The target was a DUF3892 domain-containing protein from Actinomycetes.

Target sequence: MAIEITHVRFGGTIKTEDEIVRYRWKNTGTGTTGESDKPTLVAWVESNPGAAVVGSGTNRVQVGVVDPVRGRKYLRTYADGKWTNNLVNLPTF

Starting nanobody, numbered sequentially like the target: QVQLVESGGGSVQAGGSLRLSCAASGSTFSEYNMGWYRQAPGKQRELVAAINSFGIPYYADFVKGRFTISRDNAKNTVYLQMNSLKPEDTAVYYCKASIFDPGGSLAQYIYWGQGTQVTVSS

A model of the two together, with the target as the first chain:
Amino acid sequence: MAIEITHVRFGGTIKTEDEIVRYRWKNTGTGTTGESDKPTLVAWVESNPGAAVVGSGTNRVQVGVVDPVRGRKYLRTYADGKWTNNLVNLPTF
Amino acid sequence: QVQLVESGGGSVQAGGSLRLSCAASGSTFSEYNMGWYRQAPGKQRELVAAINSFGIPYYADFVKGRFTISRDNAKNTVYLQMNSLKPEDTAVYYCKASIFDPGGSLAQYIYWGQGTQVTVSS
Repeated sequence: MAIEITHVRFGGTIKTEDEIVRYRWKNTGTGTTGESDKPTLVAWVESNPGAAVVGSGTNRVQVGVVDPVRGRKYLRTYADGKWTNNLVNLPTF
Repeated sequence: QVQLVESGGGSVQAGGSLRLSCAASGSTFSEYNMGWYRQAPGKQRELVAAINSFGIPYYADFVKGRFTISRDNAKNTVYLQMNSLKPEDTAVYYCKASIFDPGGSLAQYIYWGQGTQVTVSS
């Protein structure tokens, strides 16, 4: 059972991964949806490595936690050992 | 509730291989996220590898391609193939199962196995 992140909300006009403040997600097993703020979902992803994804089928990528030298932790997609930018390309809400 | 039983641990020379297994009891194994963690004496338990319900693996950086996690939902079992073992891999290895609340919250239920000892001699 995983969550698929389906939508993002930015805190301002800058559309980078660290500026996302809220997420909409779907439980992939039950279809149940929910919303979480960044601190809540970051903690969840830290406790559930590899269980959050973006996309479906062959385009599905995992979500990891970035712990920057300065600033707060944030979520970013991760594929083949490299960070990717799939979260900022999701629909907003 | 799920119960987890690890097996396959033991002693091996550096450069050797071991295959760990974790058998799960209970229904709905295919919905669980599965993982292997390890704890060496005097250290905190750390992630080794995880595999989600889609079968997509996630590895800690120190694995560096030496270990492979896999799952067999028909047998309710998760595996850790450990190659190119080093003395620093010596630890108790724990199987973890997790599932979050189907009611739309992120609350989670976590289950741990008893652990299996892996010892790598130089």

All structures and binding effects described here came from computation rather than measurement.

We began with p.Phe54Arg, in the binder's CDR2, where the phenylalanine rested against target Ala2, Thr28 and Arg60. The predicted effect was reduced target engagement relative to the incumbent, our starting design, which we kept. The variant had no reliable pose. Removing the ring and putting a positive charge near Arg60 may both have hurt.

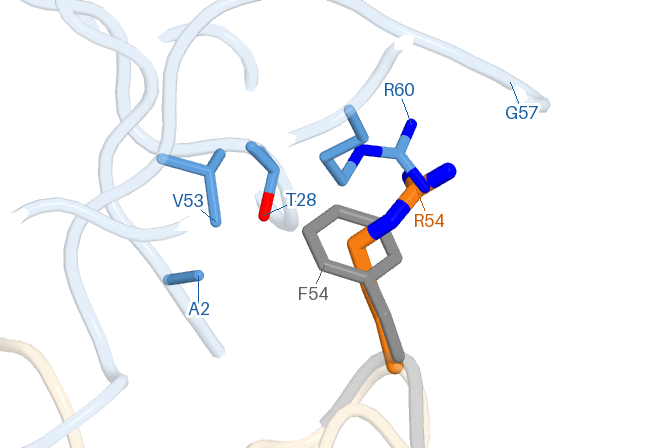
The p.Phe54Arg variant laid onto the earlier pose near target Ala2, Thr28 and Arg60, with the old side chain gray, the new one orange and target residues blue. Each close-up shows one of several predicted models, with close polar atoms joined by dashes; the text counts only contacts that most of the models share.

Further along CDR2, p.Tyr58Gln replaced a ring that lay against target Pro49, Gln62 and Tyr78. After this replacement, the binder showed a loss in predicted affinity, and the incumbent stayed. Its placement on the target was uncertain. Glutamine probably could not supply the broad, flat surface that suits a proline and a tyrosine.

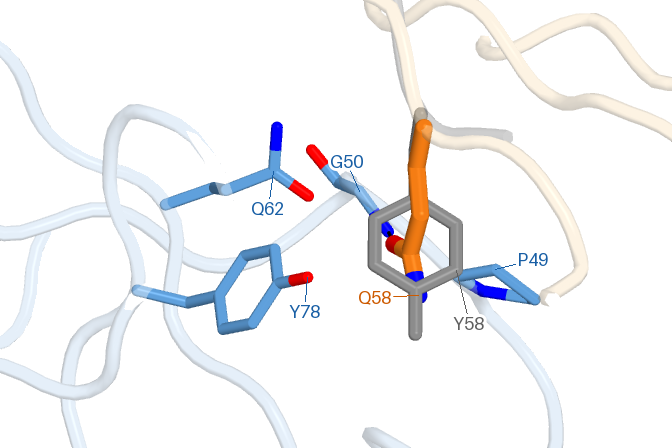
Close-up of p.Tyr58Gln with target Pro49, Gly50, Gln62 and Tyr78.

Between those positions, p.Ile56Leu changed a side chain that touched target Arg60 and Gln62. Think of this one as an upgrade to predicted binding; it became the incumbent. Leucine kept both partners and added a backbone hydrogen bond to Gln62, although binder Tyr58 lost touch with Gln62 and binder Leu106 with Ile3. Moving the branch point away from the backbone may have let CDR2 settle more comfortably against the target strand.

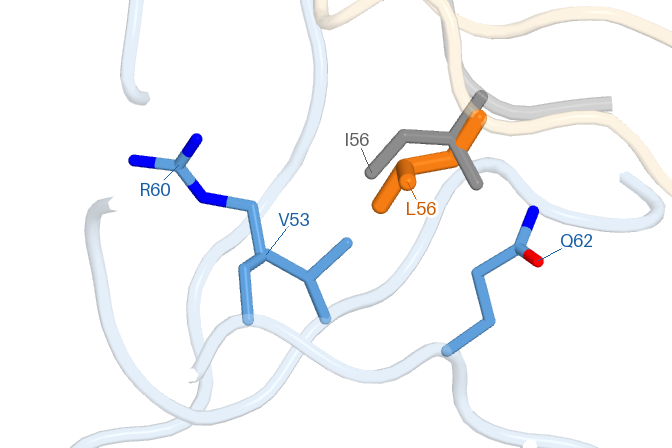
Close-up of p.Ile56Leu with target Val53, Arg60 and Gln62.

With Leu56 in place, we came to p.Ala50Ser, at a CDR2 alanine that sat against target Pro49. Of the two, incumbent and variant, neither was predicted to bind better, so alanine stayed. Serine hydrogen-bonded to the Pro49 backbone, and binder Leu106 regained Ile3. The new bond perhaps only repaid the cost of taking a hydroxyl out of water.

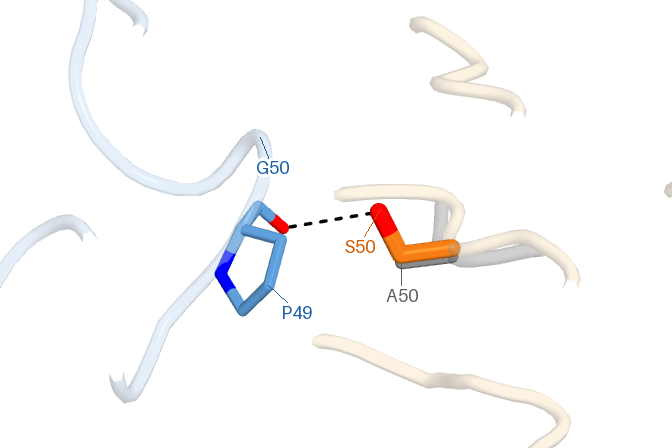
Close-up of p.Ala50Ser with target Pro49 and Gly50.

In CDR3, p.Pro102Asp replaced a proline that only grazed target Thr32. Computed engagement was comparable to that of the incumbent, which we retained. Aspartate lay against target Thr30 and Thr32 and hydrogen-bonded to both, while binder Phe100 picked up Trp25. Threonine hydroxyls suit a carboxylate, but such surface bonds compete with water and may have added little.

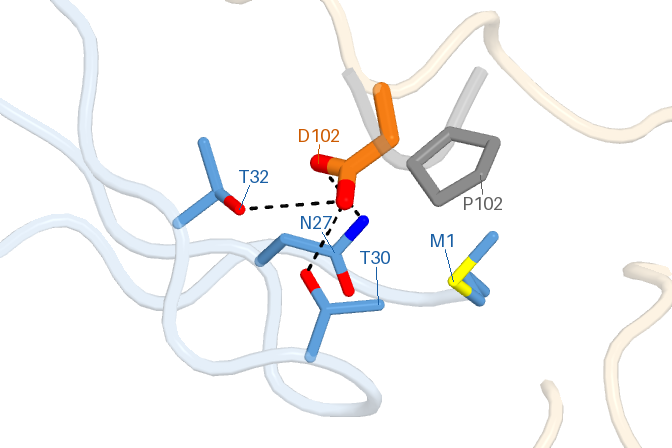
Close-up of p.Pro102Asp with target Met1, Asn27, Thr30 and Thr32.

Back in CDR2, p.Pro57Tyr altered a residue whose backbone hydrogen-bonded to target Gln62. The replacement brought a large loss in predicted affinity and was dropped. No dependable pose emerged. Proline restricts its own backbone, and that restraint may have held this segment in position for Gln62.

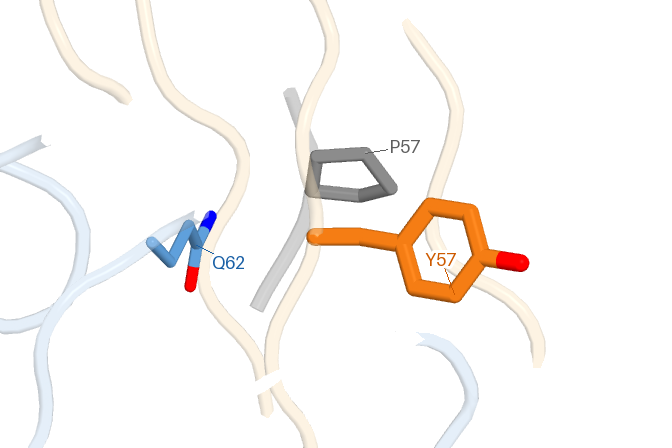
Close-up of p.Pro57Tyr with target Gln62.

The next variant combined p.Pro57Leu, at that same Gln62 contact, with p.Gly103Pro, at a CDR3 glycine with no consistent target partner. The pair amounted to a severe downgrade in predicted binding, and neither was kept. Again the binder could not be placed with confidence. The result fitted a need for proline at 57, but stiffening CDR3 could also have been responsible.

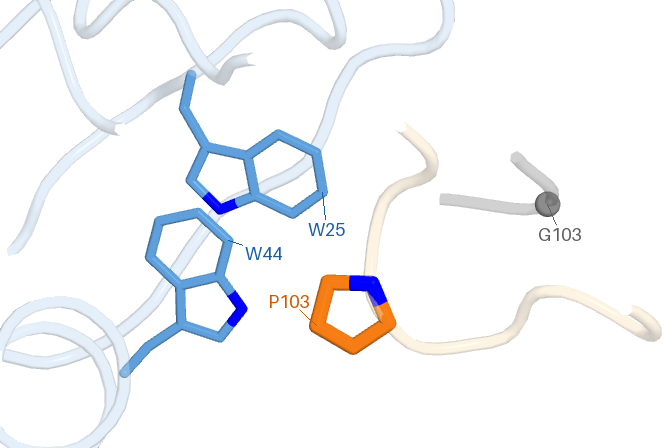
Close-up of p.Gly103Pro near target Trp25 and Trp44, with the variant laid onto the earlier pose.

Then came p.Ser53Tyr, at a small CDR2 residue beside target Met1. Of the two designs, the better predicted binder was the incumbent, so serine remained. Yet tyrosine touched Met1 and Ala2 and hydrogen-bonded to Thr28, and binder Leu106 recovered Ile3. These contacts did not explain the loss, though a bulky ring may have been awkward beside the target's N-terminus.

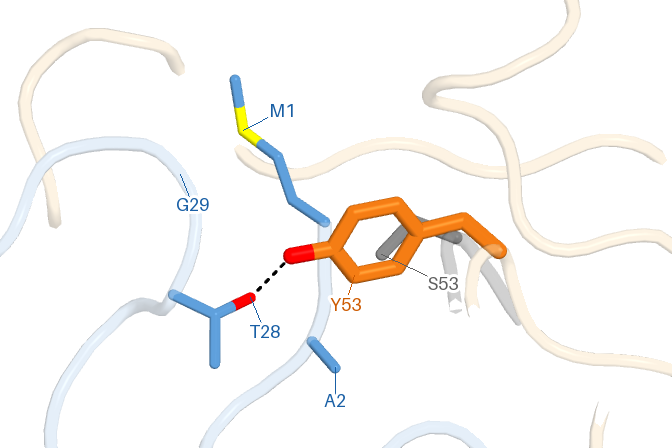
Close-up of p.Ser53Tyr with target Met1, Ala2, Thr28 and Gly29.

With p.Leu56Phe we returned to the leucine that lay against target Arg60 and Gln62 and hydrogen-bonded to the latter through its backbone. Modelled engagement was sharply reduced, and leucine stayed. The variant lacked a trustworthy pose. Since both isoleucine and leucine had been accommodated, the rigid ring was plausibly too large or the wrong shape.

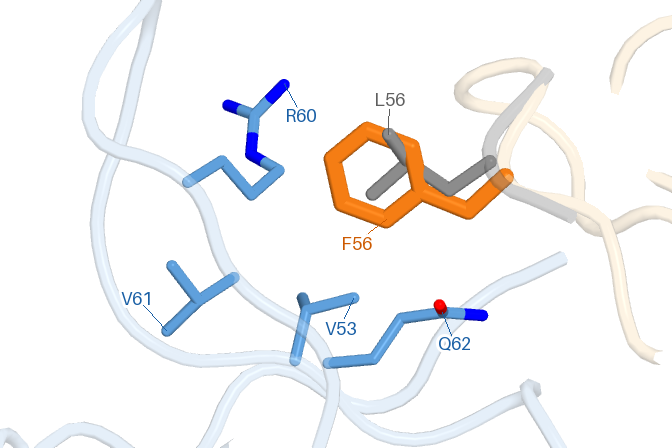
Close-up of p.Leu56Phe with target Val53, Arg60, Val61 and Gln62.

Two replacements then arrived together, p.Asn33Leu in CDR1 and p.Gln108Asn in CDR3. Asn33 had touched target Ala51 and hydrogen-bonded to the Met1 backbone, while Gln108 had hydrogen-bonded to target Asn48. After both changes, the binder showed a gain in predicted affinity and became the incumbent. Leu33 kept only the Ala51 contact, and Asn108 had no stable partner, so the gain came despite the loss of both hydrogen bonds. A nonpolar residue may have suited Ala51 better, but neither replacement was tested alone.

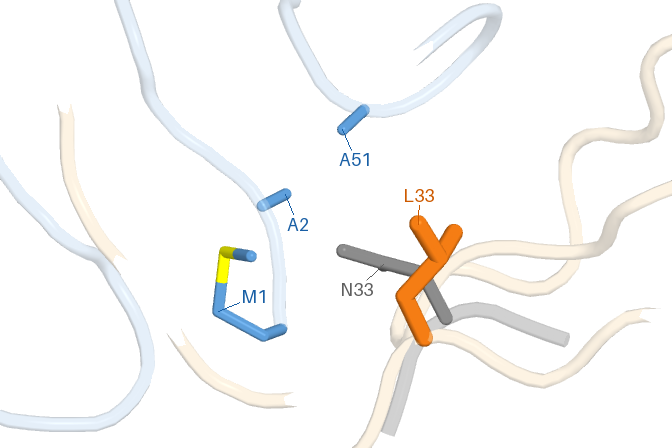
Close-up of p.Asn33Leu with target Met1, Ala2 and Ala51.

On that background, p.Leu56Phe was paired with p.Ile99Pro in CDR3. The leucine had contacted target Arg60 and Gln62, and the isoleucine target Met1. Think of this combination as a major downgrade to predicted binding; we kept neither change. Phe56 spread across Val53, Arg60, Val61 and Gln62, whereas Pro99 scarcely reached Met1. Binder Ser53 lost its hydrogen bond to Met1, though binder Leu33 gained contact with Asn48 and Lys96 a bond to Ser47. Phenylalanine had already fared badly alone, so it might have sufficed for the loss, leaving the proline's share unknown.

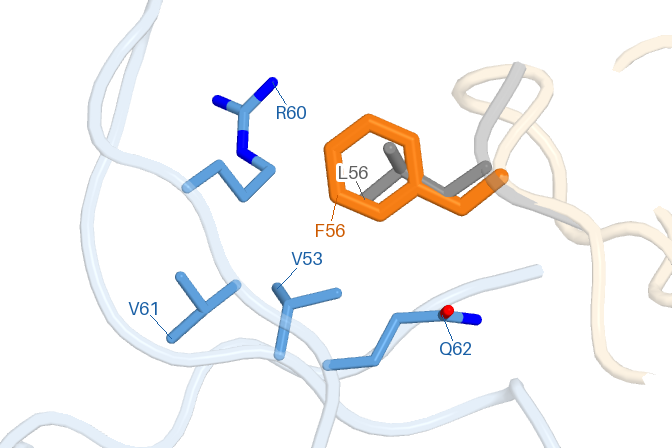
Close-up of p.Leu56Phe with target Val53, Arg60, Val61 and Gln62.

We then revisited p.Pro102Asp. In the current incumbent, this proline sat against target Ile3, Trp25, Leu41 and Trp44. Of the two, the better predicted binder was the variant, and it took over. The pose shifted, leaving Asp102 without a lasting target contact. Binder Leu33 gained Asn48, Tyr58 gained Gly50 and Ser98 gained Met1, while binder Tyr32 and Ile99 lost Met1 and Pro57 lost its bond to Gln62. Aspartate perhaps favored a loop arrangement with position 102 facing water. A replacement that had been neutral earlier thus helped on a different background.

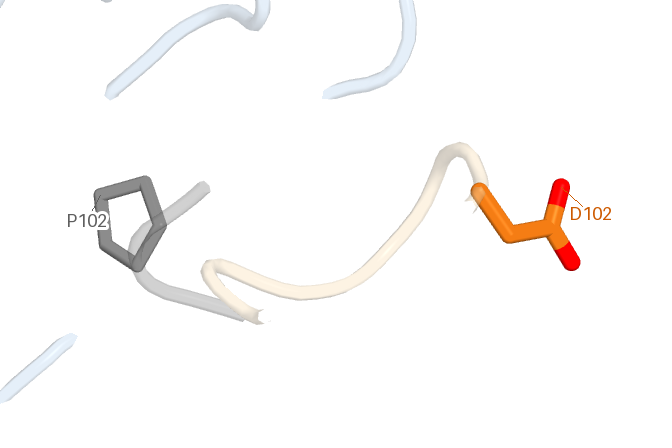
Close-up of p.Pro102Asp, with the old binder laid onto the new pose and no target residue near enough to draw.

Next, p.Asp102Leu replaced that aspartate, which had no regular partner on the target. Predicted engagement fell steeply relative to the incumbent, and aspartate was retained. Leucine found no partner either. Binder Leu33 and Ser98 lost Met1 and Phe54 lost Val53, while Tyr58 gained Tyr78 and Phe100 gained Asn48 and Ala51. The effect was presumably indirect, with a hydrophobic side chain unsettling a loop position better left in water.

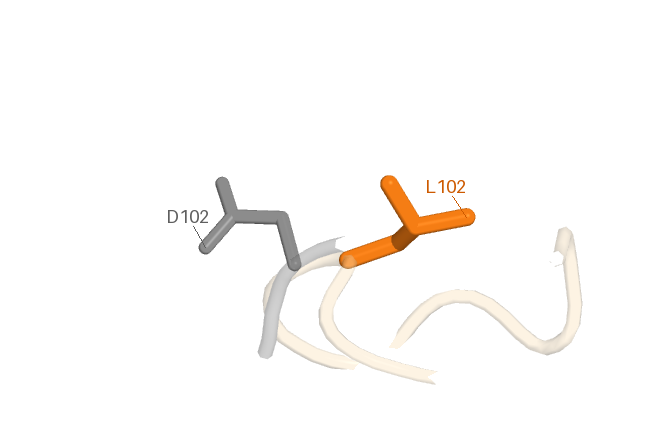
Close-up of p.Asp102Leu, with no target residue near enough to draw.

In CDR1, p.Leu33Phe enlarged a side chain now nestled among target Met1, Asn48 and Ala51. The binder then showed a loss in expected affinity, so leucine stayed. Phenylalanine kept those neighbors and added Pro49, but binder Tyr58 lost Gly50. The ring may have crowded the target loop on which CDR2 also rested.

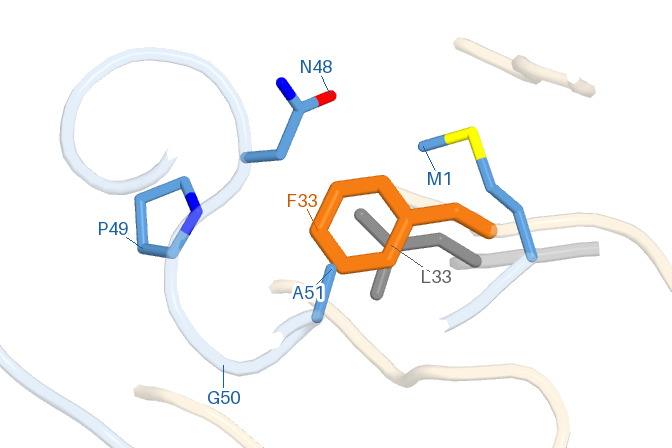
Close-up of p.Leu33Phe with target Met1, Asn48, Pro49, Gly50 and Ala51.

Another pair joined p.Glu31Ile in CDR1 with p.Leu106Phe in CDR3. Glu31 had shared a backbone-to-backbone hydrogen bond with target Met1; Leu106 had lain against target Ile3, Trp25 and Trp44, with a backbone hydrogen bond to Trp44. Together they were a heavy downgrade to computed binding, and both were discarded. Ile31 preserved its bond, while Phe106 added Leu41 but lost the bond to Trp44. Binder Leu33 and Ser98 lost Met1 and Phe54 lost Val53, although Ile99 regained Met1 and Tyr58 regained Tyr78. The larger ring may have displaced CDR3, but removing the charge at 31 could also have mattered.

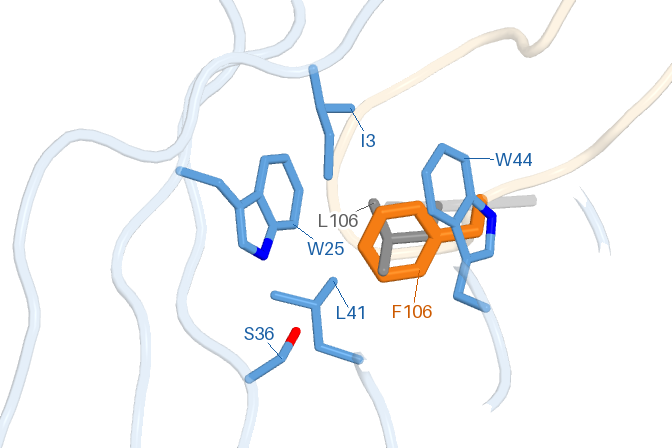
Close-up of p.Leu106Phe with target Ile3, Trp25, Ser36, Leu41 and Trp44.

One residue before Leu106, p.Ser105Gly removed a side chain that just brushed target Trp25. Between incumbent and variant, the better predicted binder was the variant, which we carried forward. Gly105 made a backbone hydrogen bond to target Asn27, and binder Tyr58 recovered Tyr78. Glycine's freedom probably let the loop turn its backbone toward the target.

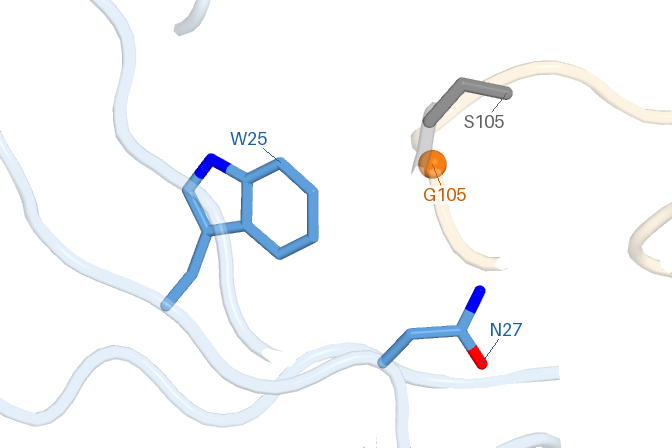
Close-up of p.Ser105Gly with target Trp25 and Asn27.

That variant was the best overall, carrying p.Asn33Leu, p.Ile56Leu, p.Pro102Asp, p.Ser105Gly and p.Gln108Asn. It was predicted to bind far better than the starting design, with a confidently modelled interface.

Final sequence: QVQLVESGGGSVQAGGSLRLSCAASGSTFSEYLMGWYRQAPGKQRELVAAINSFGLPYYADFVKGRFTISRDNAKNTVYLQMNSLKPEDTAVYYCKASIFDDGGGLANYIYWGQGTQVTVSS

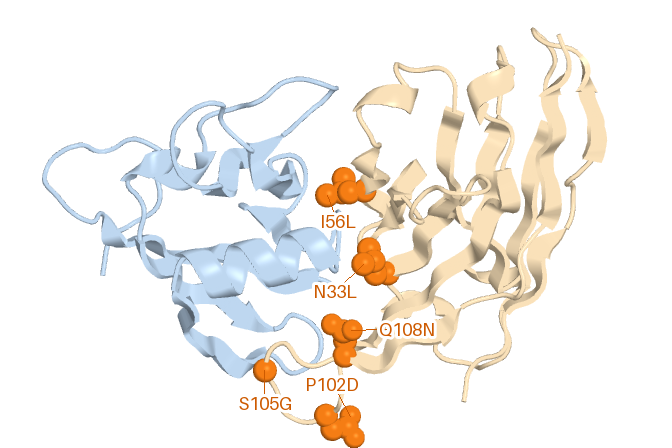
The whole final complex, with the target pale blue, the binder pale orange and side chains differing from the start as orange spheres.

So what did this target want from a binder? In CDR2, the predictions favored aromatic rings at 54, against target Ala2, Thr28, Val53 and Arg60, and at 58, against target Pro49, Gly50, Gly64 and Tyr78. Between them they favored leucine at 56, beside target Arg60 and Gln62, and proline at 57. Serine at 53 bonded to the target's Met1 backbone, and leucine at 33 fitted among target Met1, Asn48 and Ala51.

In CDR3, Phe100 and Leu106 covered the hydrophobic patch around target Ile3 and Trp44, though neither was varied alone. The favored loop had aspartate at 102, clear of the target, and glycine at 105, with Gly104 and Gly105 making backbone hydrogen bonds to target Thr32 and Asn27. Binder Lys96 bonded to the target's Ser47 backbone, and Asn108 ended up bonding to target Asn48.

The predictions argued against arginine at 54, glutamine at 58, leucine at 102 and replacing the proline at 57. They also disfavored aromatic bulk at 33, 53 and 56, and possibly 106, where the larger side chains could touch more of the target yet came with weaker predicted binding.